Designing a minibinder for a Mycobacteriaceae polyketide cyclase

The target was a polyketide cyclase from Mycobacteriaceae.

Target sequence: MTEECIAAGITIDAAAETVFDVLADPAAHVAIGRGGGVRHAVDGERLIAAGQIFRMGMYHDGHPNKNYEMSNRVEVFDRPRAIAWQPGAEPRHIPGRGTDDGPVEWGGWIWRYDLEAVTADRTDVTLSYDWSQVPLENRDIEFPPFGPEHLDTSLKNLAELAERA

Starting binder: EKLKSSDFKELSGQISPNLIMLVLLALRLVKKGESNEEIEKFLDYVEEKFSGAKEKLKELIKKYKKLKQ

Here is the predicted structure of the unmutated complex.
């Protein structure tokens, strides 16, 4: 049996709506992804629907140069139970492209949070990474391309944000 | 044979997992048999946008080519 999805869980001392609304704020993704190079949300707008695209800027050593940007398409938006997105490459970052010419190339891996209210003030959160849709030509690298602790770290960072909100 | 997650831990430990798309794009050029000049142009382009990325991608490309020998 080929594994194409991994998951981890945490219980957060916050209402499901509070946890969801943190995840729906691209600015919060900076803290959730701390240590992974994510430094700011390019657009500041909160997420409100599937199909929405939000962009995250990557940090470089404090210099005011232009940063590399990743696009993310919201694939699931079911407040307060589930939210998911798929990263992709902007056309301007693909070799041979000029400016923003052509469609985003979606990577095929999905980040998904599932939230289940345990009480009004406690939520079970599952974070999953699903690479089942990664094209075969892109599978000559190992998936997931990170260690098992990565999901737990993201969940702990989410908990810290949500429990303070 | 494929690059293992341990090969990416050095890259991922300093660069978000979302930068895997950059790795895949660089490997695409290598797999297509693009010239070293064309690959270097892509790496220079990425370096302009993300300082430090060129050196990390070069290390990964080198490992990839060694695996395919």
């Amino acid at each position: 049996m080929t594994e194409e999805c991994i998951a981890a869980g945490i219980t957060i001392d916050a209402a499901a709506e509070t946890v969801f609304d943190v995840l729906a704020d691209p600015a919060a993704h900076v803290a959730i992804g701390r240590g992974g190079g994510v430094r700011h949300a390019v657009d500041g707008e909160r997420l409100i629907a599937a199909g929405q695209i939000f962009r995250m800027g990557m940090y470089h050593d404090g210099h005011p140069n232009k940063n590399y940007e990743m696009s993310n398409r919201v694939e699931v938006f079911d407040r307060p139970r589930a939210i998911a997105w798929q990263p992709g490459a902007e056309p301007r970052h693909i070799p041979g492209r000029g400016t923003d010419d052509g469609p985003v190339e979606w990577g095929g891996w999905i980040w998904r949070y599932d939230l289940e209210a345990v009480t009004a003030d406690r939520t079970d959160v599952t974070l999953s990474y699903d690479w089942s849709q990664v094209p075969l030509e892109n599978r000559d690298i190992e998936f997931p391309p990170f260690g098992p602790e990565h999901l737990d770290t993201s969940l702990k960072n989410l908990a810290e944000l949500a429990e303070r909100a | 044979e494929k690059l293992k997650s341990s090969d990416f831990k050095e890259l991922s430990g300093q660069i978000s997992p979302n930068l895997i798309m950059l790795v895949l794009l660089a490997l695409r050029l290598v797999k297509k048999g693009e010239s070293n000049e064309e690959i270097e142009k892509f790496l220079d382009y990425v370096e302009e946008k993300f300082s430090g990325a060129k050196e990390k991608l070069k290390e990964l490309i080198k490992k990839y080519k060694k695996l395919k020998q």

Every structure and binding outcome here was predicted by computation, and none came from an assay.

Variant 1. Given L3E, P17I and K49L, the binder was predicted to bind far worse than the starting design, the first incumbent. Its Leu3 had rested on target Ile141, Pro17 on target Phe146 and His150, and Lys49 on target Asn67 and Tyr68. The variant could not be placed reliably, and no single swap could be blamed.

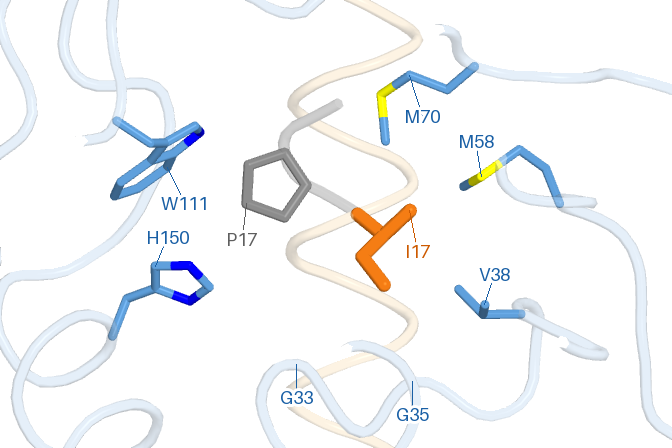
P17I near target Met58, Met70, Trp111 and His150, with the old side chain gray, the new one orange and target residues blue. Each close-up shows one of several predicted models, with close polar atoms joined by dashes; the discussion ignores those that don't recur across predictions.

Variant 2. With K31E, binding was expected to fall far below the incumbent's. Binder Lys31, in the first helix, had formed a salt bridge with target Asp140 and a hydrogen bond to the backbone of target Glu137. No dependable pose remained, probably because glutamate could replace neither bond and put negative charge beside an acidic loop.

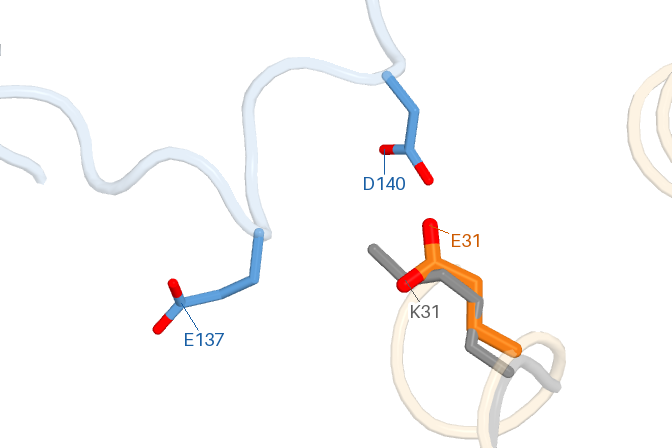
K31E laid onto the earlier design's pose, beside target Glu137 and Asp140.

Variant 3. The L3V complex was modelled as much weaker than the incumbent's, with no settled pose. Binder Leu3, in the N-terminal loop, had paired its backbone with target Asp140 and Glu142 while its side chain lay against Ile141. Valine could in principle make the same backbone bonds, so leucine's reach and shape seemed to matter.

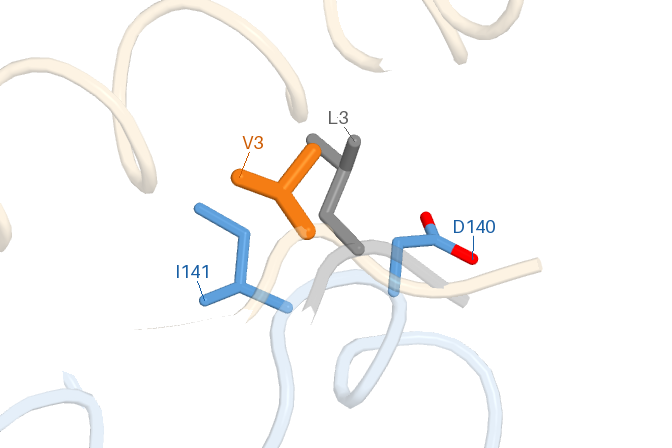
L3V beside target Asp140 and Ile141.

Variant 4. I20V was expected to leave binding about as it was, and was not kept. In the binder's first helix, Ile20 had touched target Trp109, Ile141 and Pro145. Valine traded Ile141 for target Phe143 and held the others, suggesting that this hydrophobic patch tolerated a slightly smaller side chain.

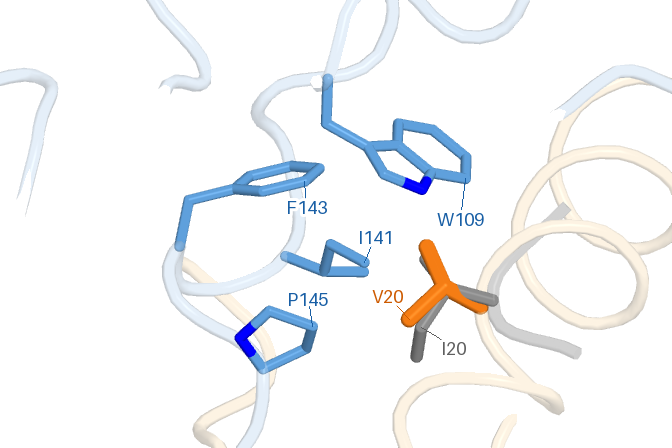
I20V among target Trp109, Ile141, Phe143 and Pro145.

Variant 5. With L3E and K49R included, the binder was predicted to trail the incumbent badly. No trustworthy pose showed whether arginine kept binder Lys49's contacts with target Asn67 and Tyr68. A charge against nonpolar target Ile141 was the likelier problem, given the sensitivity of binder position 3, but neither swap was tested alone.

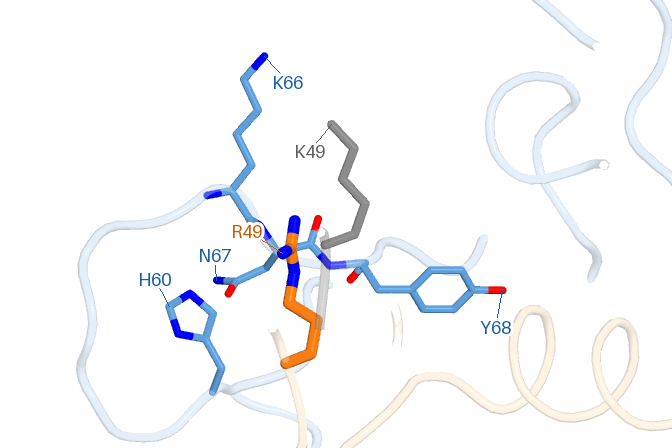
K49R laid onto the earlier design's pose, near target His60, Lys66, Asn67 and Tyr68.

Variant 6. Two swaps were made, F8M and K31H, and the computed outcome was a steep decline, without a credible pose. Binder Phe8 had covered target Ile141 and Pro145. Methionine lacked its flat ring, while histidine, short and mostly neutral, was a doubtful substitute for binder Lys31 at target Asp140. Either could have been responsible.

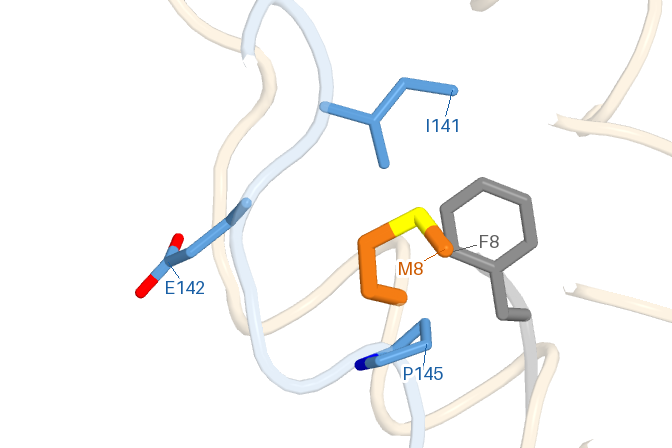
F8M near target Ile141, Glu142 and Pro145.

Variant 7. Given L27W, the binder was predicted to bind worse. Its Leu27, in the first helix, had only grazed target Ile141, whereas tryptophan lay against target Asp140 and hydrogen-bonded to it. However, the pose shifted, and binder Ser5 lost a hydrogen bond to target Glu142 while binder Leu19 left target Met58 and Tyr68. Accommodating the bulky ring may have cost more than it earned.

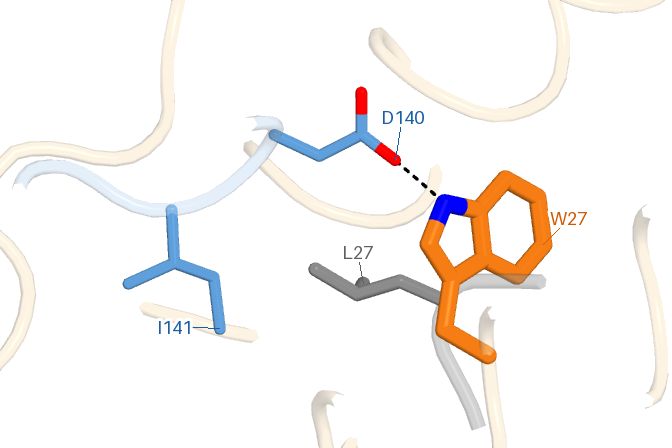
L27W beside target Asp140 and Ile141.

Variant 8. With S16D and I39S, binding was expected to increase, and this variant became the incumbent. Binder Ser16, in the loop before the first helix, had skimmed the target; aspartate settled against target Gly36. Serine at 39, in the second helix, brushed target Pro95 and Gly96, where isoleucine had made no lasting contact. The pose shifted, and binder Asn18 and Lys2 gained hydrogen bonds to the backbones of target Gly36 and Arg139, respectively, though binder Ser5 lost its bonds to target Glu142. The repositioning may have helped, but neither swap could be credited alone.

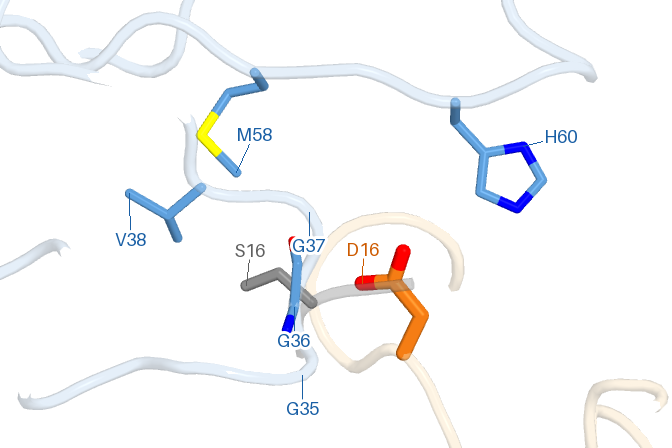
S16D near target Gly35, Gly36, Gly37, Met58 and His60.

Variant 9. The complex carrying K31T and S39H was modelled as far weaker than the new incumbent's, and its pose was uncertain. Threonine could not reproduce binder Lys31's salt bridge to target Asp140, a loss shared by every replacement tried there. Histidine might also have crowded target Pro95 and Gly96.

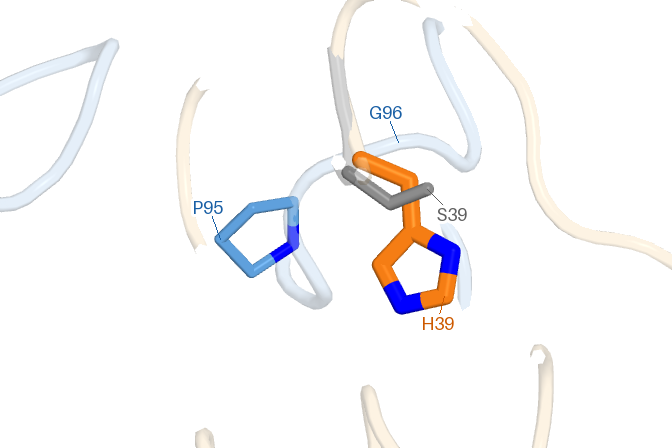
S39H beside target Pro95 and Gly96.

Variant 10. K4S with I20V was expected to weaken binding. Binder Lys4 had lain against target Glu142, which serine scarcely reached, while valine kept Ile20's contacts with target Ile141 and Pro145. Binder Lys2 also lost its bond to target Arg139. The earlier neutrality of I20V pointed toward K4S, though the pose had changed since then.

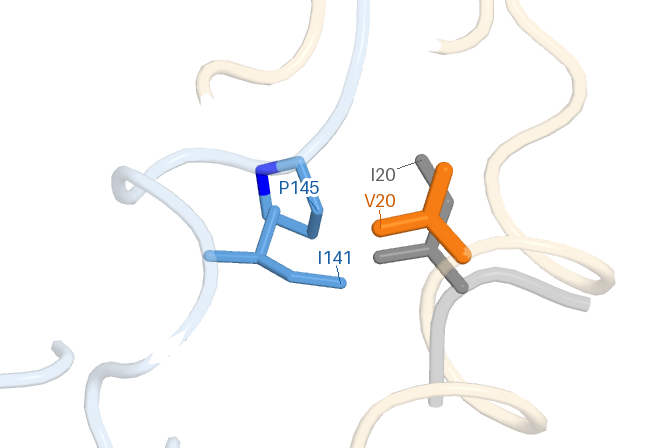
I20V beside target Ile141 and Pro145.

Variant 11. With L3M and K4Y included, the binder was predicted to fall well short of the incumbent, and no reliable pose emerged. Methionine replaced the branched leucine on target Ile141, and tyrosine removed a positive charge beside target Glu142. Either might have loosened the binder's N-terminal loop.

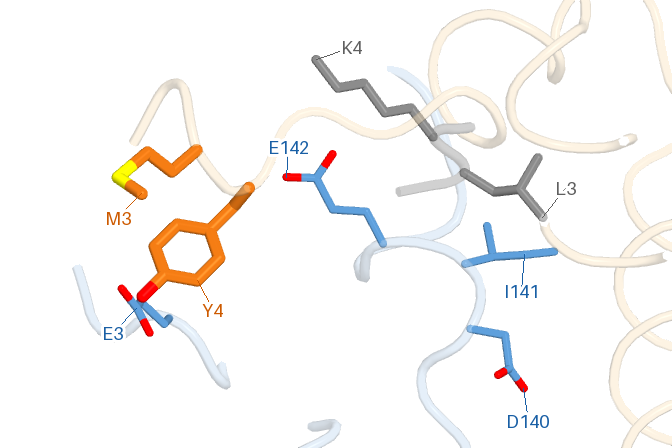
L3M and K4Y laid onto the earlier design's pose, near target Asp140, Ile141 and Glu142.

Variant 12. The next swap was V23D, and the computed outcome was a large decline. Binder Val23, in the first helix, had pressed against target Ile141. The variant had no convincing pose, plausibly because a carboxylate was costly to bury against that nonpolar side chain.

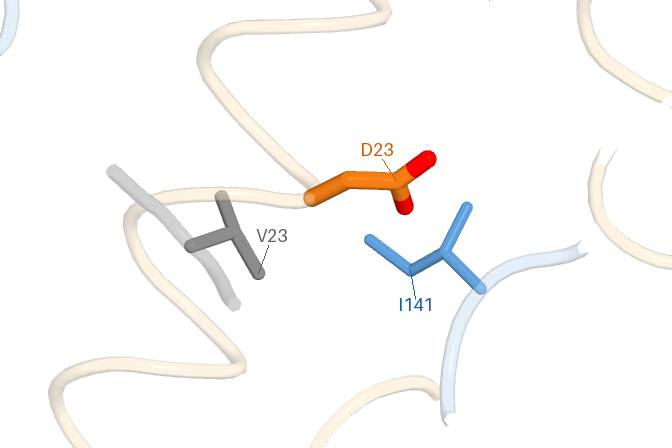
V23D laid onto the earlier design's pose, beside target Ile141.

Variant 13. Given I20M, L29V and F42L, the binder was predicted to bind much worse. Its Met20 kept target Pro145 but lost Ile141, which binder Phe8 also left. Binder Val29 and Leu42 kept their predecessors' partners, target Gly96 and Arg97 for the first and Gly62 and Pro95 for the second. Binder Lys32 moved near the like-charged target Arg97. Thinner packing and repulsion may both have contributed.

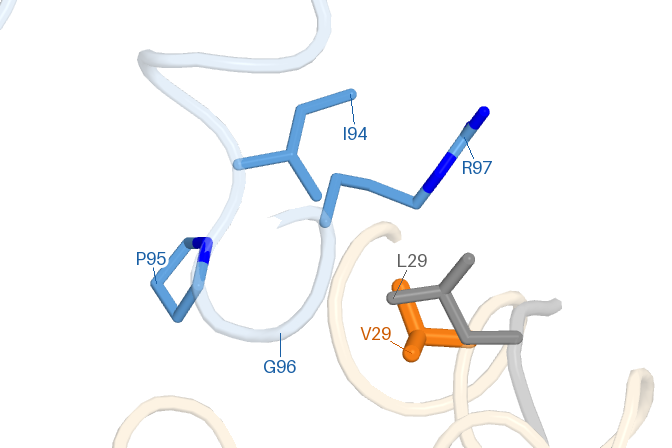
L29V near target Ile94, Pro95, Gly96 and Arg97.

Variant 14. With I15E, binding was expected to decrease. Binder Ile15, a loop residue, had leaned on target Phe146. Glutamate gave that up for a hydrogen bond to the backbone of target Gly147, and binder Phe8 and Asp16 lost contacts too. An exposed polar bond apparently did not repay the lost hydrophobic cover.

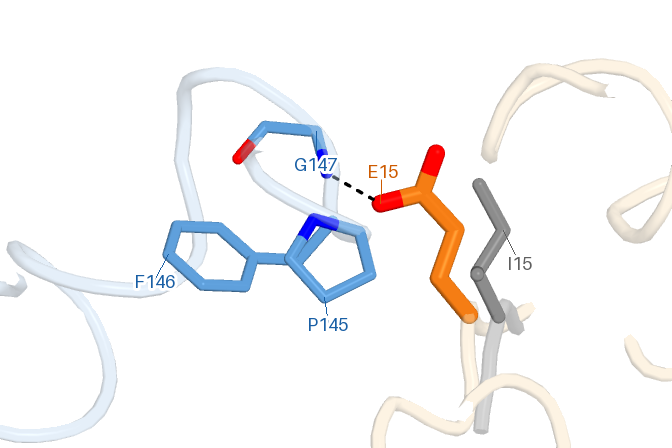
I15E near target Pro145, Phe146 and Gly147.

Variant 15. The L19F complex was modelled as tighter than the incumbent's, and the swap was carried forward. Near the start of the binder's first helix, both leucine and phenylalanine rested on target His60. The unchanged contacts did not explain the gain, although an aromatic ring might have fitted histidine better.

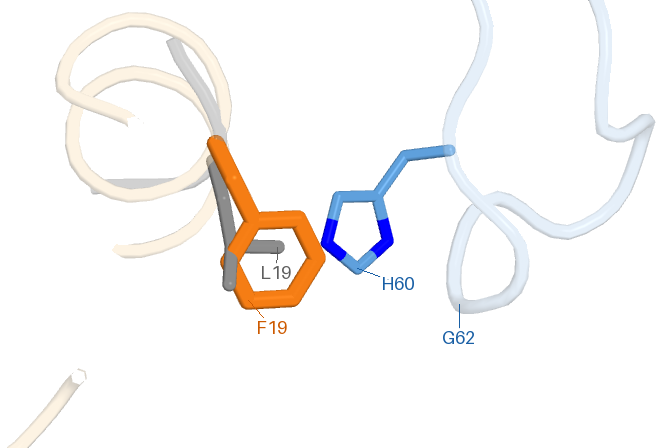
L19F beside target His60 and Gly62.

Variant 16. K4Q with S39L was expected to weaken binding. Binder Gln4 hardly reached target Glu142, and Leu39 lost serine's light touch on target Pro95 and Gly96. The pose shifted, taking binder Phe19 and Glu10 off target His60. Losing that contact may have mattered, but which swap caused the shift was unresolved.

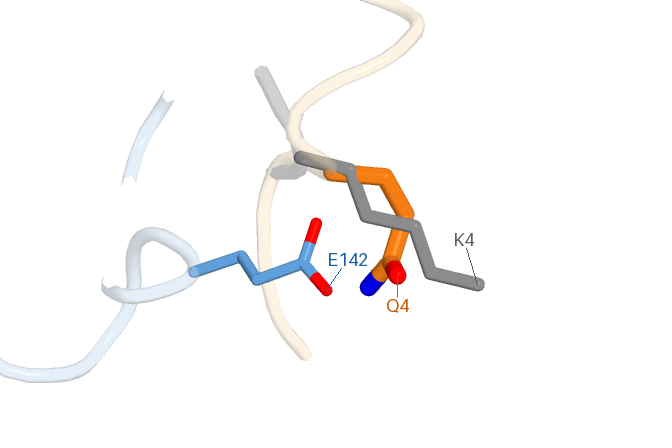
K4Q beside target Glu142.

Variant 17. With Q14E, M21F and L22I included, the binder was predicted to outbind the incumbent, and all three were kept. Its Glu14 lay against target Gly35, which glutamine had only brushed. In the first helix, Phe21 kept methionine's contacts with target Gly88 and Trp109, left Met70, and added Glu105 and Gly107. Binder Ile22 held target Tyr68 and Pro95 but dropped His63. A ring spreading over glycines and tryptophan was a plausible benefit, though no swap was isolated.

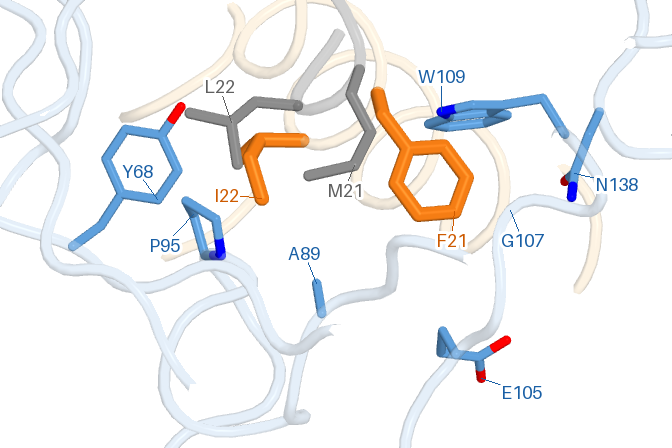
M21F and L22I near target Tyr68, Pro95, Glu105, Gly107 and Trp109.

Variant 18. Three swaps were made, F8A, E10A and F19M, and the computed outcome was a sharp decline. Binder Phe8 had made a backbone hydrogen bond to target His60, and binder Glu10 had touched His60 and bonded to the backbone of target Asp61, despite the like charge. Neither alanine held any steady contact. Binder Met19 kept target His60 and His63, trading Gly62 for Tyr68, and the pose shifted. The binder's loop had probably lost its hold on this region.

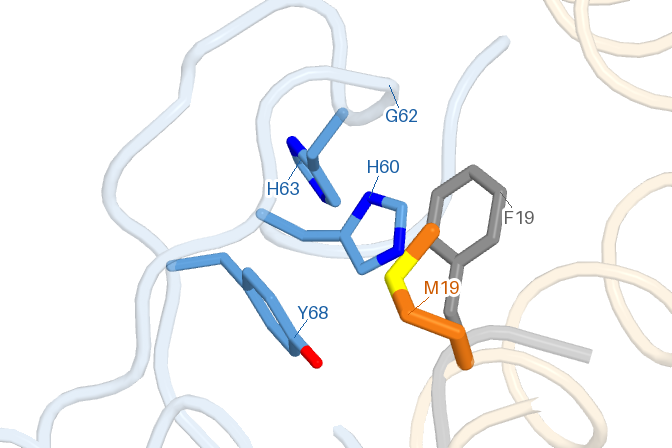
F19M near target His60, Gly62, His63 and Tyr68.

The best design was variant 17, carrying Q14E, S16D, L19F, M21F, L22I and I39S. It had a confidently modelled interface and was predicted to bind far better than the start.

Final binder: EKLKSSDFKELSGEIDPNFIFIVLLALRLVKKGESNEESEKFLDYVEEKFSGAKEKLKELIKKYKKLKQ

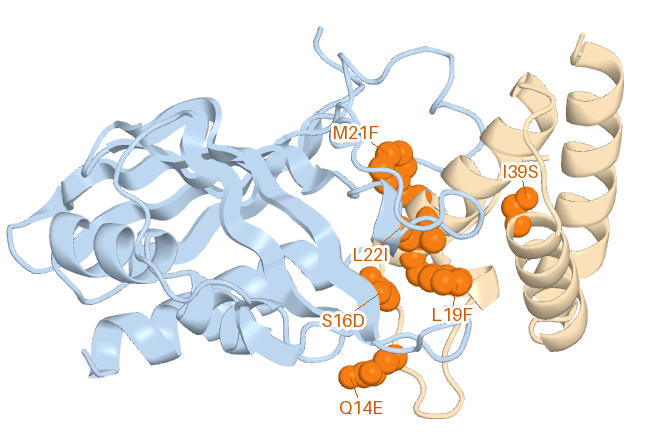
The final complex, with the target pale blue, the binder pale orange and side chains that differ from the start as orange spheres.

At the target's loop from Glu137 to Glu142, the predictions favored hydrophobic cover for Ile141 with positive charge nearby. That meant leucine at binder position 3, isoleucine or possibly valine at 20, and a nonpolar residue at 23. Lysine was preferred at 31, although its salt bridge was absent from the final model, where binder Lys63 paired with target Asp140 and binder Arg28 with target Glu105 and Glu137. Lys4 also seemed worth keeping, but was never changed alone.

Elsewhere, the predictions favored phenylalanine at binder position 19, against target His60, and hydrophobic Ile15 over glutamate. Support for Phe21 over target Trp109, Ile22 on target Tyr68, Glu14 and Asp16 beside the target's glycine loop, and a small residue at 39 came only from combined swaps. They disfavored acids at binder positions 3, 15, 23 and 31, tryptophan at 27, and removing the binder side chains at 8, 10 and 19 from their native forms in the final design together. A new hydrogen bond did not compensate when established packing was lost.